Scientist: The target is a ubiquitin-like domain-containing protein from Symbiodiniaceae, possibly just one domain of it.

Target: MSTDLVRVTNLAGTVIVELQPVPGTLRELKAEVEKASGIPVALQKLVKGGDVLEELELGSEGFEAICVKDETPMFTWDTMNPDIEQLQIEGSVIRSPDLHSDYVNVLTQEPIQKGIHYYEFVLHKVGDEQWCGVTMSPEMAGRRYSGRSLDAWCYYVAMWGVEVAPAEASGMARVPCTHRERNVINMLVDGDKRIVAFALEGRVQGACKIPGEEPLYVLTHMDTKLDHVELRKPMLEDAPAEALHALSGALLDIK

Starting minibinder: MTPYELLIQTFESHLDEIYEKNIKTGDKEKFLEEVEKLVDKFKHRLDVVMHIEKSGEDDPKVIEFFEKMIDLVIEKIELFLQ

A model of the two together, with the target as the first chain:
Amino acid sequence: MSTDLVRVTNLAGTVIVELQPVPGTLRELKAEVEKASGIPVALQKLVKGGDVLEELELGSEGFEAICVKDETPMFTWDTMNPDIEQLQIEGSVIRSPDLHSDYVNVLTQEPIQKGIHYYEFVLHKVGDEQWCGVTMSPEMAGRRYSGRSLDAWCYYVAMWGVEVAPAEASGMARVPCTHRERNVINMLVDGDKRIVAFALEGRVQGACKIPGEEPLYVLTHMDTKLDHVELRKPMLEDAPAEALHALSGALLDIK
Amino acid sequence: MTPYELLIQTFESHLDEIYEKNIKTGDKEKFLEEVEKLVDKFKHRLDVVMHIEKSGEDDPKVIEFFEKMIDLVIEKIELFLQ
Repeated sequence: MSTDLVRVTNLAGTVIVELQPVPGTLRELKAEVEKASGIPVALQKLVKGGDVLEELELGSEGFEAICVKDETPMFTWDTMNPDIEQLQIEGSVIRSPDLHSDYVNVLTQEPIQKGIHYYEFVLHKVGDEQWCGVTMSPEMAGRRYSGRSLDAWCYYVAMWGVEVAPAEASGMARVPCTHRERNVINMLVDGDKRIVAFALEGRVQGACKIPGEEPLYVLTHMDTKLDHVELRKPMLEDAPAEALHALSGALLDIK
Repeated sequence: MTPYELLIQTFESHLDEIYEKNIKTGDKEKFLEEVEKLVDKFKHRLDVVMHIEKSGEDDPKVIEFFEKMIDLVIEKIELFLQ
């Protein structure tokens, strides 16, 4: 490490900035992070060696820091469904304790707006199966099977296989589900053209044209014990470049 | 191991857990209710597997799944009622 080089990464390890010399103030450092990442200065926590930086000393030696975005959630879960009490919901994180014989669909409260929107489903743990995607049927918040025959367009992950359903899958190869823990499903939605695309590990898994004009909502299906799912809605500039490029191409291929 | 073999193995595992939970309390009505719900859930899961595998209802693997599921359910109910 250069003696006066500072490197700031996000939690995923992606380099946001490398600056030489170290800026004179913490505010100047955070301003450069904002320019590179779009994360507002006020939302930034820069962590060095496990401690949140409060100031920079004049003549500081170089260091590494992790930028943590202290977010207000970009969405709200719809908690009006009485079956929600079977789940543990903490902010954007949902856990299903024991649903041997039951399942619960959880939707975002707000519809997906016009424009391009990027989401991540972080599958911290999949018990048996998981459905993640979008729906145009807010009544899905009840105990309805969200599979391939309903008004839902989802990426499906289970120990017995994977699928994008109900997809007009454009010749996509099935990706074997060999590691379900900590999988990050990337989803890109065109709210104007009503197209959704899914990727895993930088590879497009499927894309769908959604009929009709009804508002779209983000959906996750919790139907087995020990499921642990987190929904993220990062800014487009924070999306992994490879995934965003592939997903953008998939949206353009659907007409 | 085939997707159908994984499915029936998972069904048996959940059925065993339902049995173990309810045998401690002796609650026959709750046991039967939970078994019925489990069967219904796994019929939906089978439908997904059939779609992924492009199998029809006359596929020997689909028929075998139903036969094994029914056998397991009958066996557990008989054991519970002893």

How does the binder sit?

Colleague: It binds through two helices. On helix 1, Leu6, Leu7 and Thr10 rest against the target's Trp160. On helix 2, Arg45 pairs with the target's Asp128, Glu129 and Asp223, while Val48 and Ile52 cover hydrophobic strand residues. Every residue numbered 98 or higher is the target's; lower numbers are the binder's. All structures and binding changes here are computed, with no measurement to confirm them.

Scientist: What does p.Leu7Asn + p.Asp47Asn do?

Colleague: Computed binding goes down sharply, and no reliable pose emerges. Leu7's hydrophobic contact with Trp160 and Asp47's salt bridge to Arg148 both depend on chemistry that asparagine lacks.

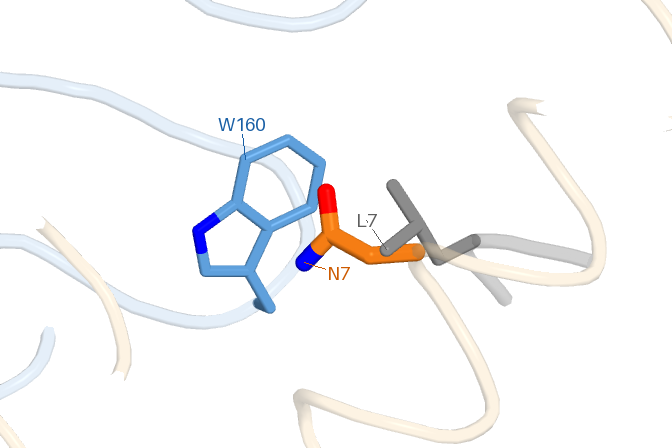
The p.Leu7Asn substitution beside Trp160, with the old side chain gray, the new one orange and target residues blue. Only one of the repeated predictions is pictured each time, with dashes for its possible hydrogen bonds; a bond that most other predictions lack is treated as absent in the text.

Scientist: And p.Thr10Ile + p.Lys41Ser?

Colleague: It is a much poorer predicted binder. Ile10 adds Met159 to its Trp160 contact, but Ser41 only grazes Tyr103. Lys41's hydrogen bonds to the backbone of His100 and Asp223 disappear, the likelier cost.

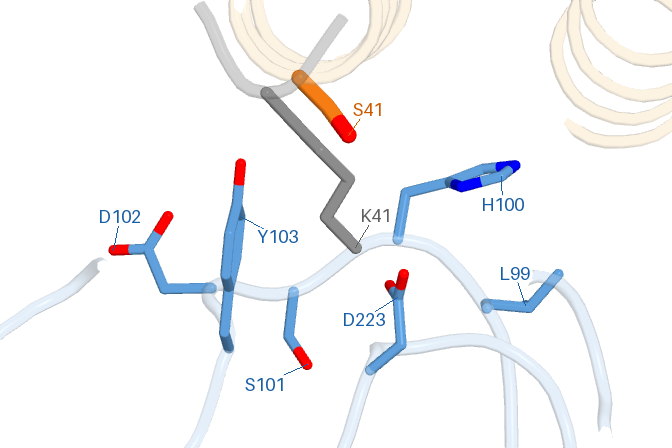
The p.Lys41Ser substitution with His100, Ser101, Tyr103 and Asp223.

Scientist: What about p.Leu6Trp + p.Glu17Gln?

Colleague: That is predicted to be strongly deleterious, leaving the binder's placement uncertain. Tryptophan may be too bulky where Leu6 meets Trp160, and glutamine cannot keep Glu17's salt bridge to Lys225.

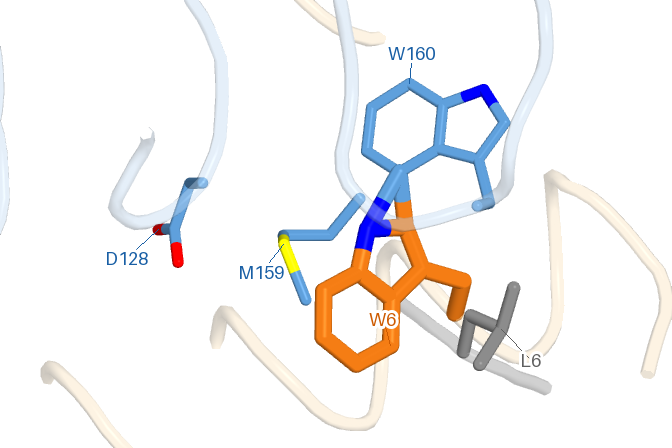
The p.Leu6Trp substitution with Asp128, Met159 and Trp160.

Scientist: How does p.Pro3Phe + p.His44Tyr fare?

Colleague: Computed binding falls a long way. Yet Phe3 packs against Trp160, which proline only brushes, and Tyr44 keeps Tyr145 while adding Tyr103 and a hydrogen bond to Gly147's backbone. These contacts don't explain the drop.

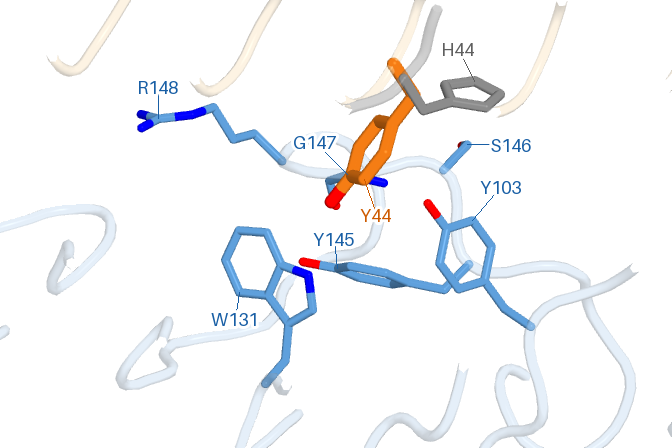
The p.His44Tyr substitution with Tyr103, Tyr145 and Gly147.

Scientist: And p.Leu7Phe + p.Arg45Gln?

Colleague: This mutant is a far poorer predicted binder, with no dependable pose. Phenylalanine enlarges the side chain beside Trp160, and glutamine removes the positive charge facing Asp128, Glu129 and Asp223, which seems the greater disruption.

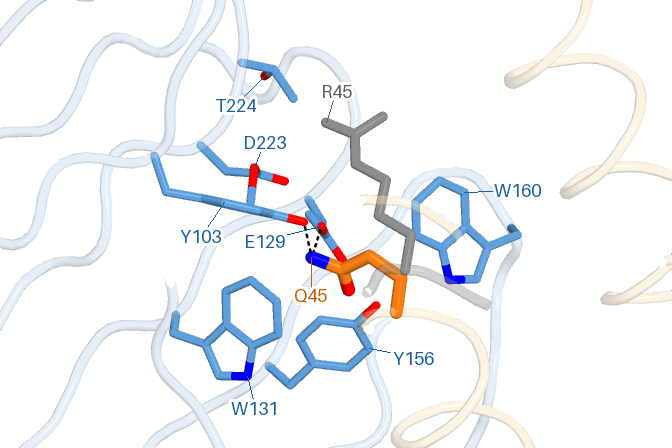
The p.Arg45Gln substitution with Glu129, Trp160 and Asp223.

Scientist: What happens with p.Glu17Ala + p.Arg45Gln?

Colleague: Again computed binding drops steeply, without a settled pose. Neither replacement can form salt bridges, whether to Lys225 from position 17 or to the acidic cluster from position 45.

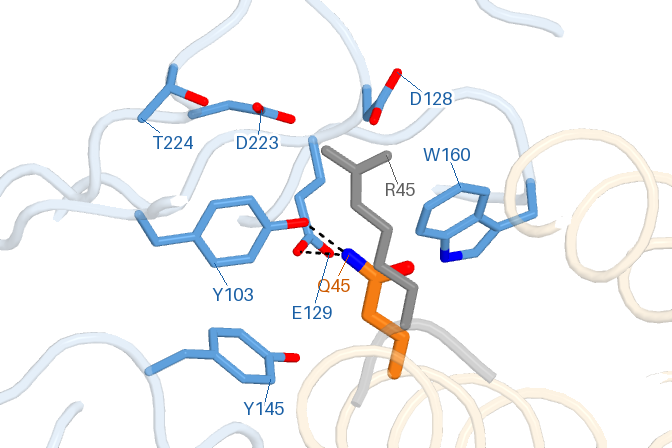
The p.Arg45Gln substitution with Asp128, Glu129 and Asp223.

Scientist: And p.Lys41Asn + p.Arg45Ile?

Colleague: The pair is predicted to be highly deleterious, and the complex is uncertain. Asparagine may be too short for Lys41's backbone hydrogen bonds, while isoleucine offers the target's carboxylates no polar partner.

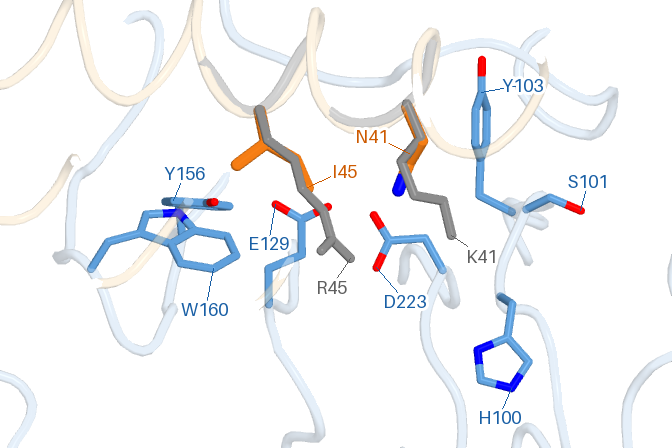
The p.Lys41Asn + p.Arg45Ile mutant laid onto the earlier pose, with His100, Tyr103, Glu129 and Asp223.

Scientist: What does p.His14Gln + p.Val48Leu give?

Colleague: A poorer predicted binder. Gln14 preserves the hydrogen bond to Asp128 and adds Leu99, and Leu48 still touches Trp131 and Tyr156. However, Ile52 loses Tyr156, so the larger leucine may crowd that surface.

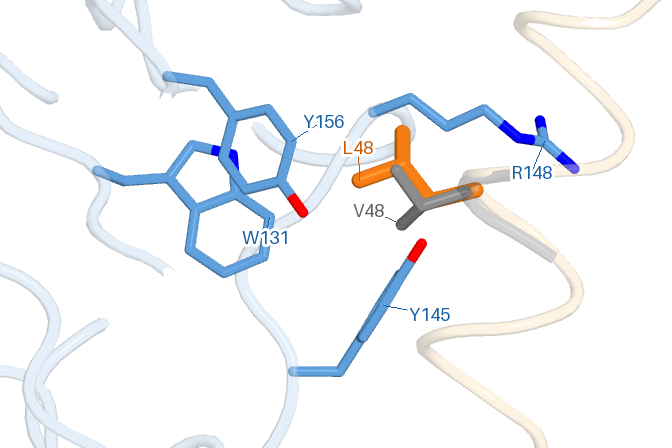
The p.Val48Leu substitution with Trp131, Tyr145 and Tyr156.

Scientist: How about p.Pro3Ala + p.Leu7Phe?

Colleague: Computed binding goes down. Ala3 sits against Trp160 more fully than proline, and Phe7 keeps Leu7's contact there, but Asp47's salt bridge to Arg148 is lost. Perhaps the binder shifts to accommodate the ring.

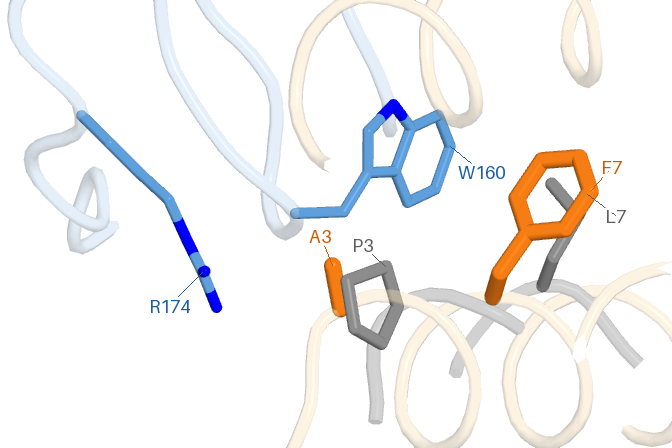
The p.Pro3Ala + p.Leu7Phe mutant with Trp160 and Arg174.

Scientist: And p.Leu6Asn + p.Ile52Leu?

Colleague: It is predicted to be deleterious. Leu52 retains Tyr156 and Val162, adds Val164, and hydrogen-bonds to Arg174 through its backbone. Asn6 still touches Trp160, but a polar amide probably suits that ring less than leucine does.

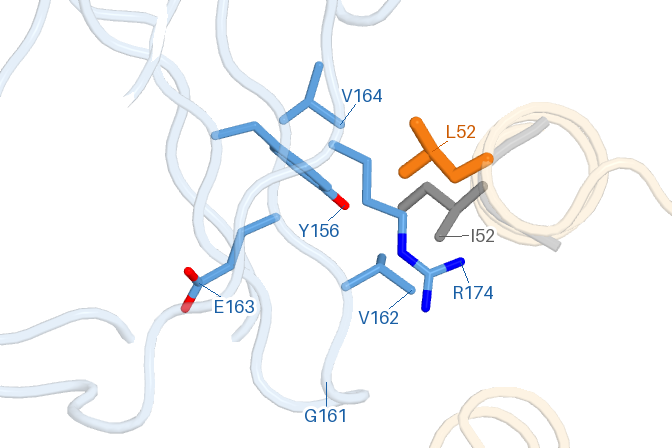
The p.Ile52Leu substitution with Tyr156, Val162, Val164 and Arg174.

Scientist: What of p.Leu7Met + p.Arg45Lys?

Colleague: Computed binding goes up, and this becomes the current lead. Lys45 keeps arginine's salt bridges and Trp160 contact, and also packs against and hydrogen-bonds to Tyr103. Flexible, hydrophobic Met7 stays on Trp160, while His14 gains packing against Asp128. Either substitution could be responsible.

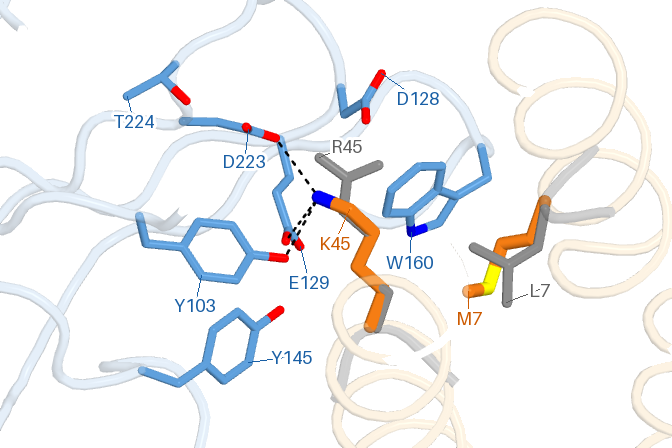
The p.Leu7Met + p.Arg45Lys mutant with Tyr103, Asp128, Glu129, Trp160 and Asp223.

Scientist: On that lead, what does p.Leu6Ala + p.Lys45Leu do?

Colleague: It makes a much poorer predicted binder, with no trustworthy pose. Alanine offers Trp160 less surface, and leucine can replace neither Lys45's salt bridges nor its hydrogen bond to Tyr103.

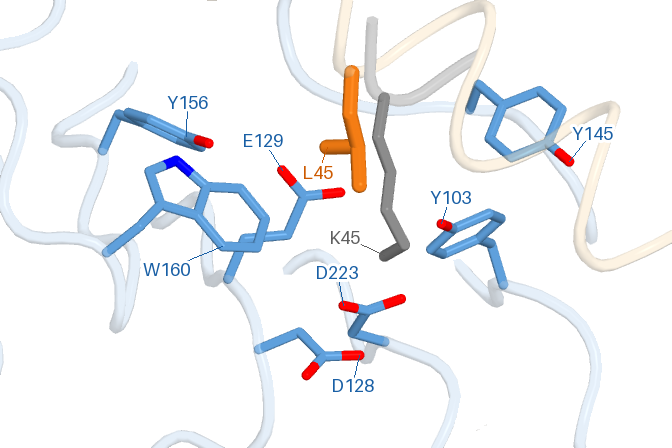
The p.Lys45Leu substitution with Tyr103, Asp128, Glu129 and Asp223.

Scientist: And p.His14Glu + p.Lys45Val?

Colleague: Computed binding plunges, and the placement is unresolved. Glutamate brings negative charge where His14 hydrogen-bonds to Asp128, and valine removes the positive charge nearby. Both plausibly clash with this acidic surface.

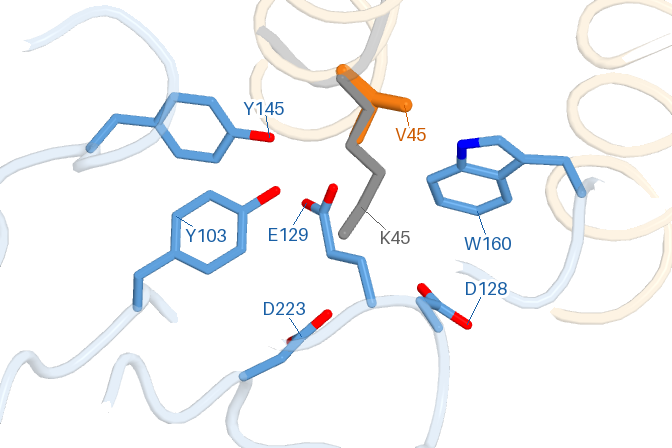
The p.His14Glu + p.Lys45Val mutant, shown at position 45 on the earlier pose, with Asp128, Glu129 and Asp223.

Scientist: How does p.Thr10Ile + p.Val48Thr compare?

Colleague: It is a better predicted binder and is now the current lead. Ile10 extends hydrophobic packing from Trp160 to Met159. Thr48, about valine's size, keeps Trp131 and Tyr156 but loses Tyr145. Isoleucine looks the likelier contributor, which would point to Ser41 in the earlier Ile10 mutant, but neither substitution appears alone.

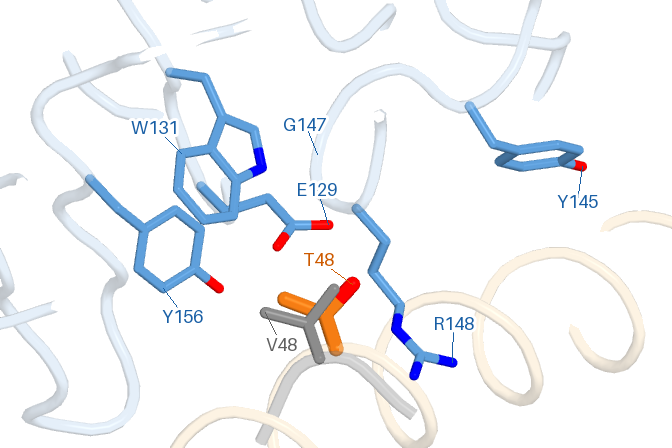
The p.Val48Thr substitution with Trp131, Tyr145 and Tyr156.

Scientist: What about p.Lys45Trp + p.Glu53Gln?

Colleague: That is predicted to be severely deleterious, with no convincing pose. A bulky, neutral ring replaces the lysine facing the acidic cluster, and glutamine lacks the charge for Glu53's salt bridge to Arg174.

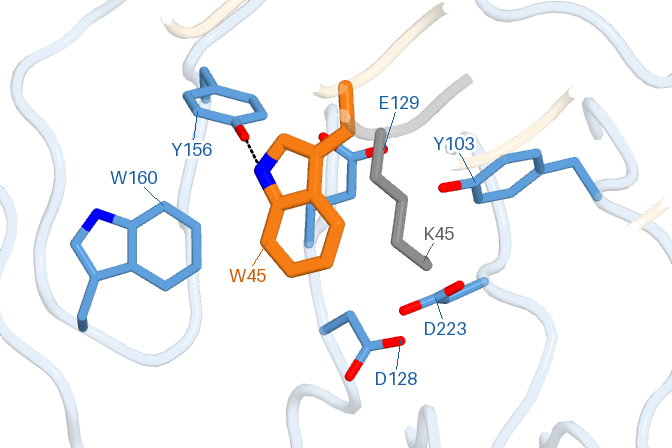
The p.Lys45Trp substitution with Asp128, Glu129, Trp160 and Asp223.

Scientist: And p.Lys45Arg + p.Glu53Ser?

Colleague: Computed binding goes down substantially. Arg45 reproduces lysine's contacts, including the hydrogen bond to Tyr103, but Ser53 loses Arg174 and finds no lasting partner. Val49 also leaves Trp160, and Ile52 leaves Met172. That suggests Glu53 secures this part of helix 2, though arginine may contribute to the drop.

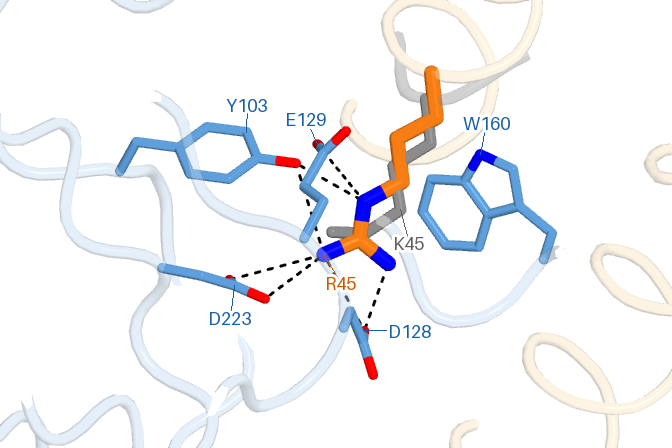
The p.Lys45Arg substitution with Tyr103, Asp128, Glu129 and Asp223.

Scientist: What does p.Glu17Gly + p.Phe42Gln do?

Colleague: It gives a far poorer predicted binder whose pose is uncertain. Glycine removes Glu17's like-charge approach to Asp98, but also its salt bridge to Lys225, and may loosen the helix. Phe42 hardly contacts Asp128 or Trp160, so any role it has may lie in the binder's own fold.

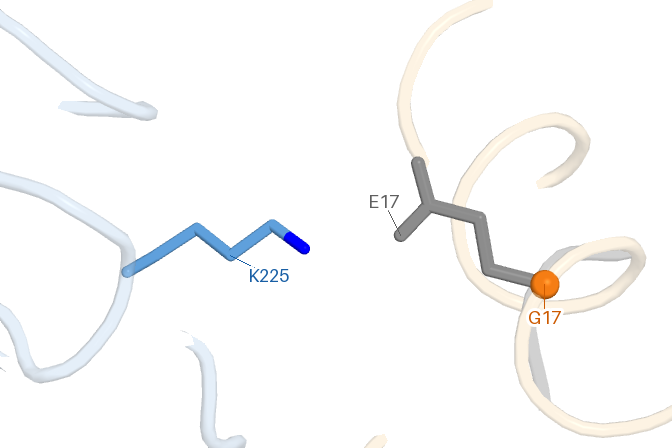
The p.Glu17Gly substitution laid onto the earlier pose, with Lys225.

Scientist: And p.Ile10Met + p.His14Leu?

Colleague: The combination is predicted to be strongly deleterious. Met10 trades Met159 and Trp160 for Asp128, a poor match for a hydrophobic side chain. Leu14 touches Leu99 but loses histidine's hydrogen bond to Asp128 and its packing with His100 and Lys225. Lys41 gains a hydrogen bond to Asp223's backbone, but the Ile52 contact with Met172 and the Glu53 salt bridge both go, suggesting a wider shift.

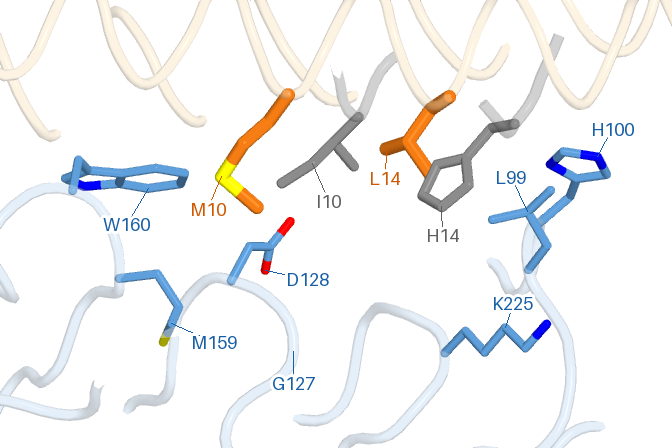
The p.Ile10Met + p.His14Leu mutant with Leu99, Asp128, Met159 and Trp160.

Scientist: Which design is best overall?

Colleague: The one carrying p.Leu7Met + p.Thr10Ile + p.Arg45Lys + p.Val48Thr. It is a far better predicted binder than the start, with a confidently modelled interface.

Final design: MTPYELMIQIFESHLDEIYEKNIKTGDKEKFLEEVEKLVDKFKHKLDTVMHIEKSGEDDPKVIEFFEKMIDLVIEKIELFLQ

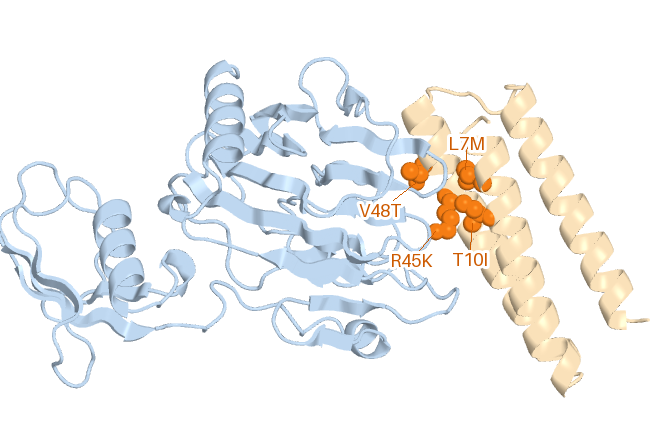
The final complex, with the target pale blue, the binder pale orange and side chains that differ from the start as orange spheres.

Scientist: So what does this target want?

Colleague: The predictions favor a positive side chain at position 45, facing Asp128, Glu129 and Asp223: lysine in the best design. Every mutant with a neutral residue there is a much poorer predicted binder. Beside it, they favor a long Lys41 reaching Asp223 and the His100 loop, and a hydrogen-bond donor such as His14 for Asp128.

Around Trp160 and Met159, they favor nonaromatic hydrophobic residues: Leu6, Met7 and Ile10. Against Trp131 and Tyr156, position 48 seems best kept compact, with Ile52 covering Tyr156, Val162, Val164 and Met172. Glu17, Asp47 and Glu53 supply acidic partners for Lys225, Arg148 and Arg174.

Since the substitutions come in pairs, each individual preference is an inference. Still, the predictions argue against removing those charges, shortening Lys41, or putting polar or bulky aromatic residues against Trp160.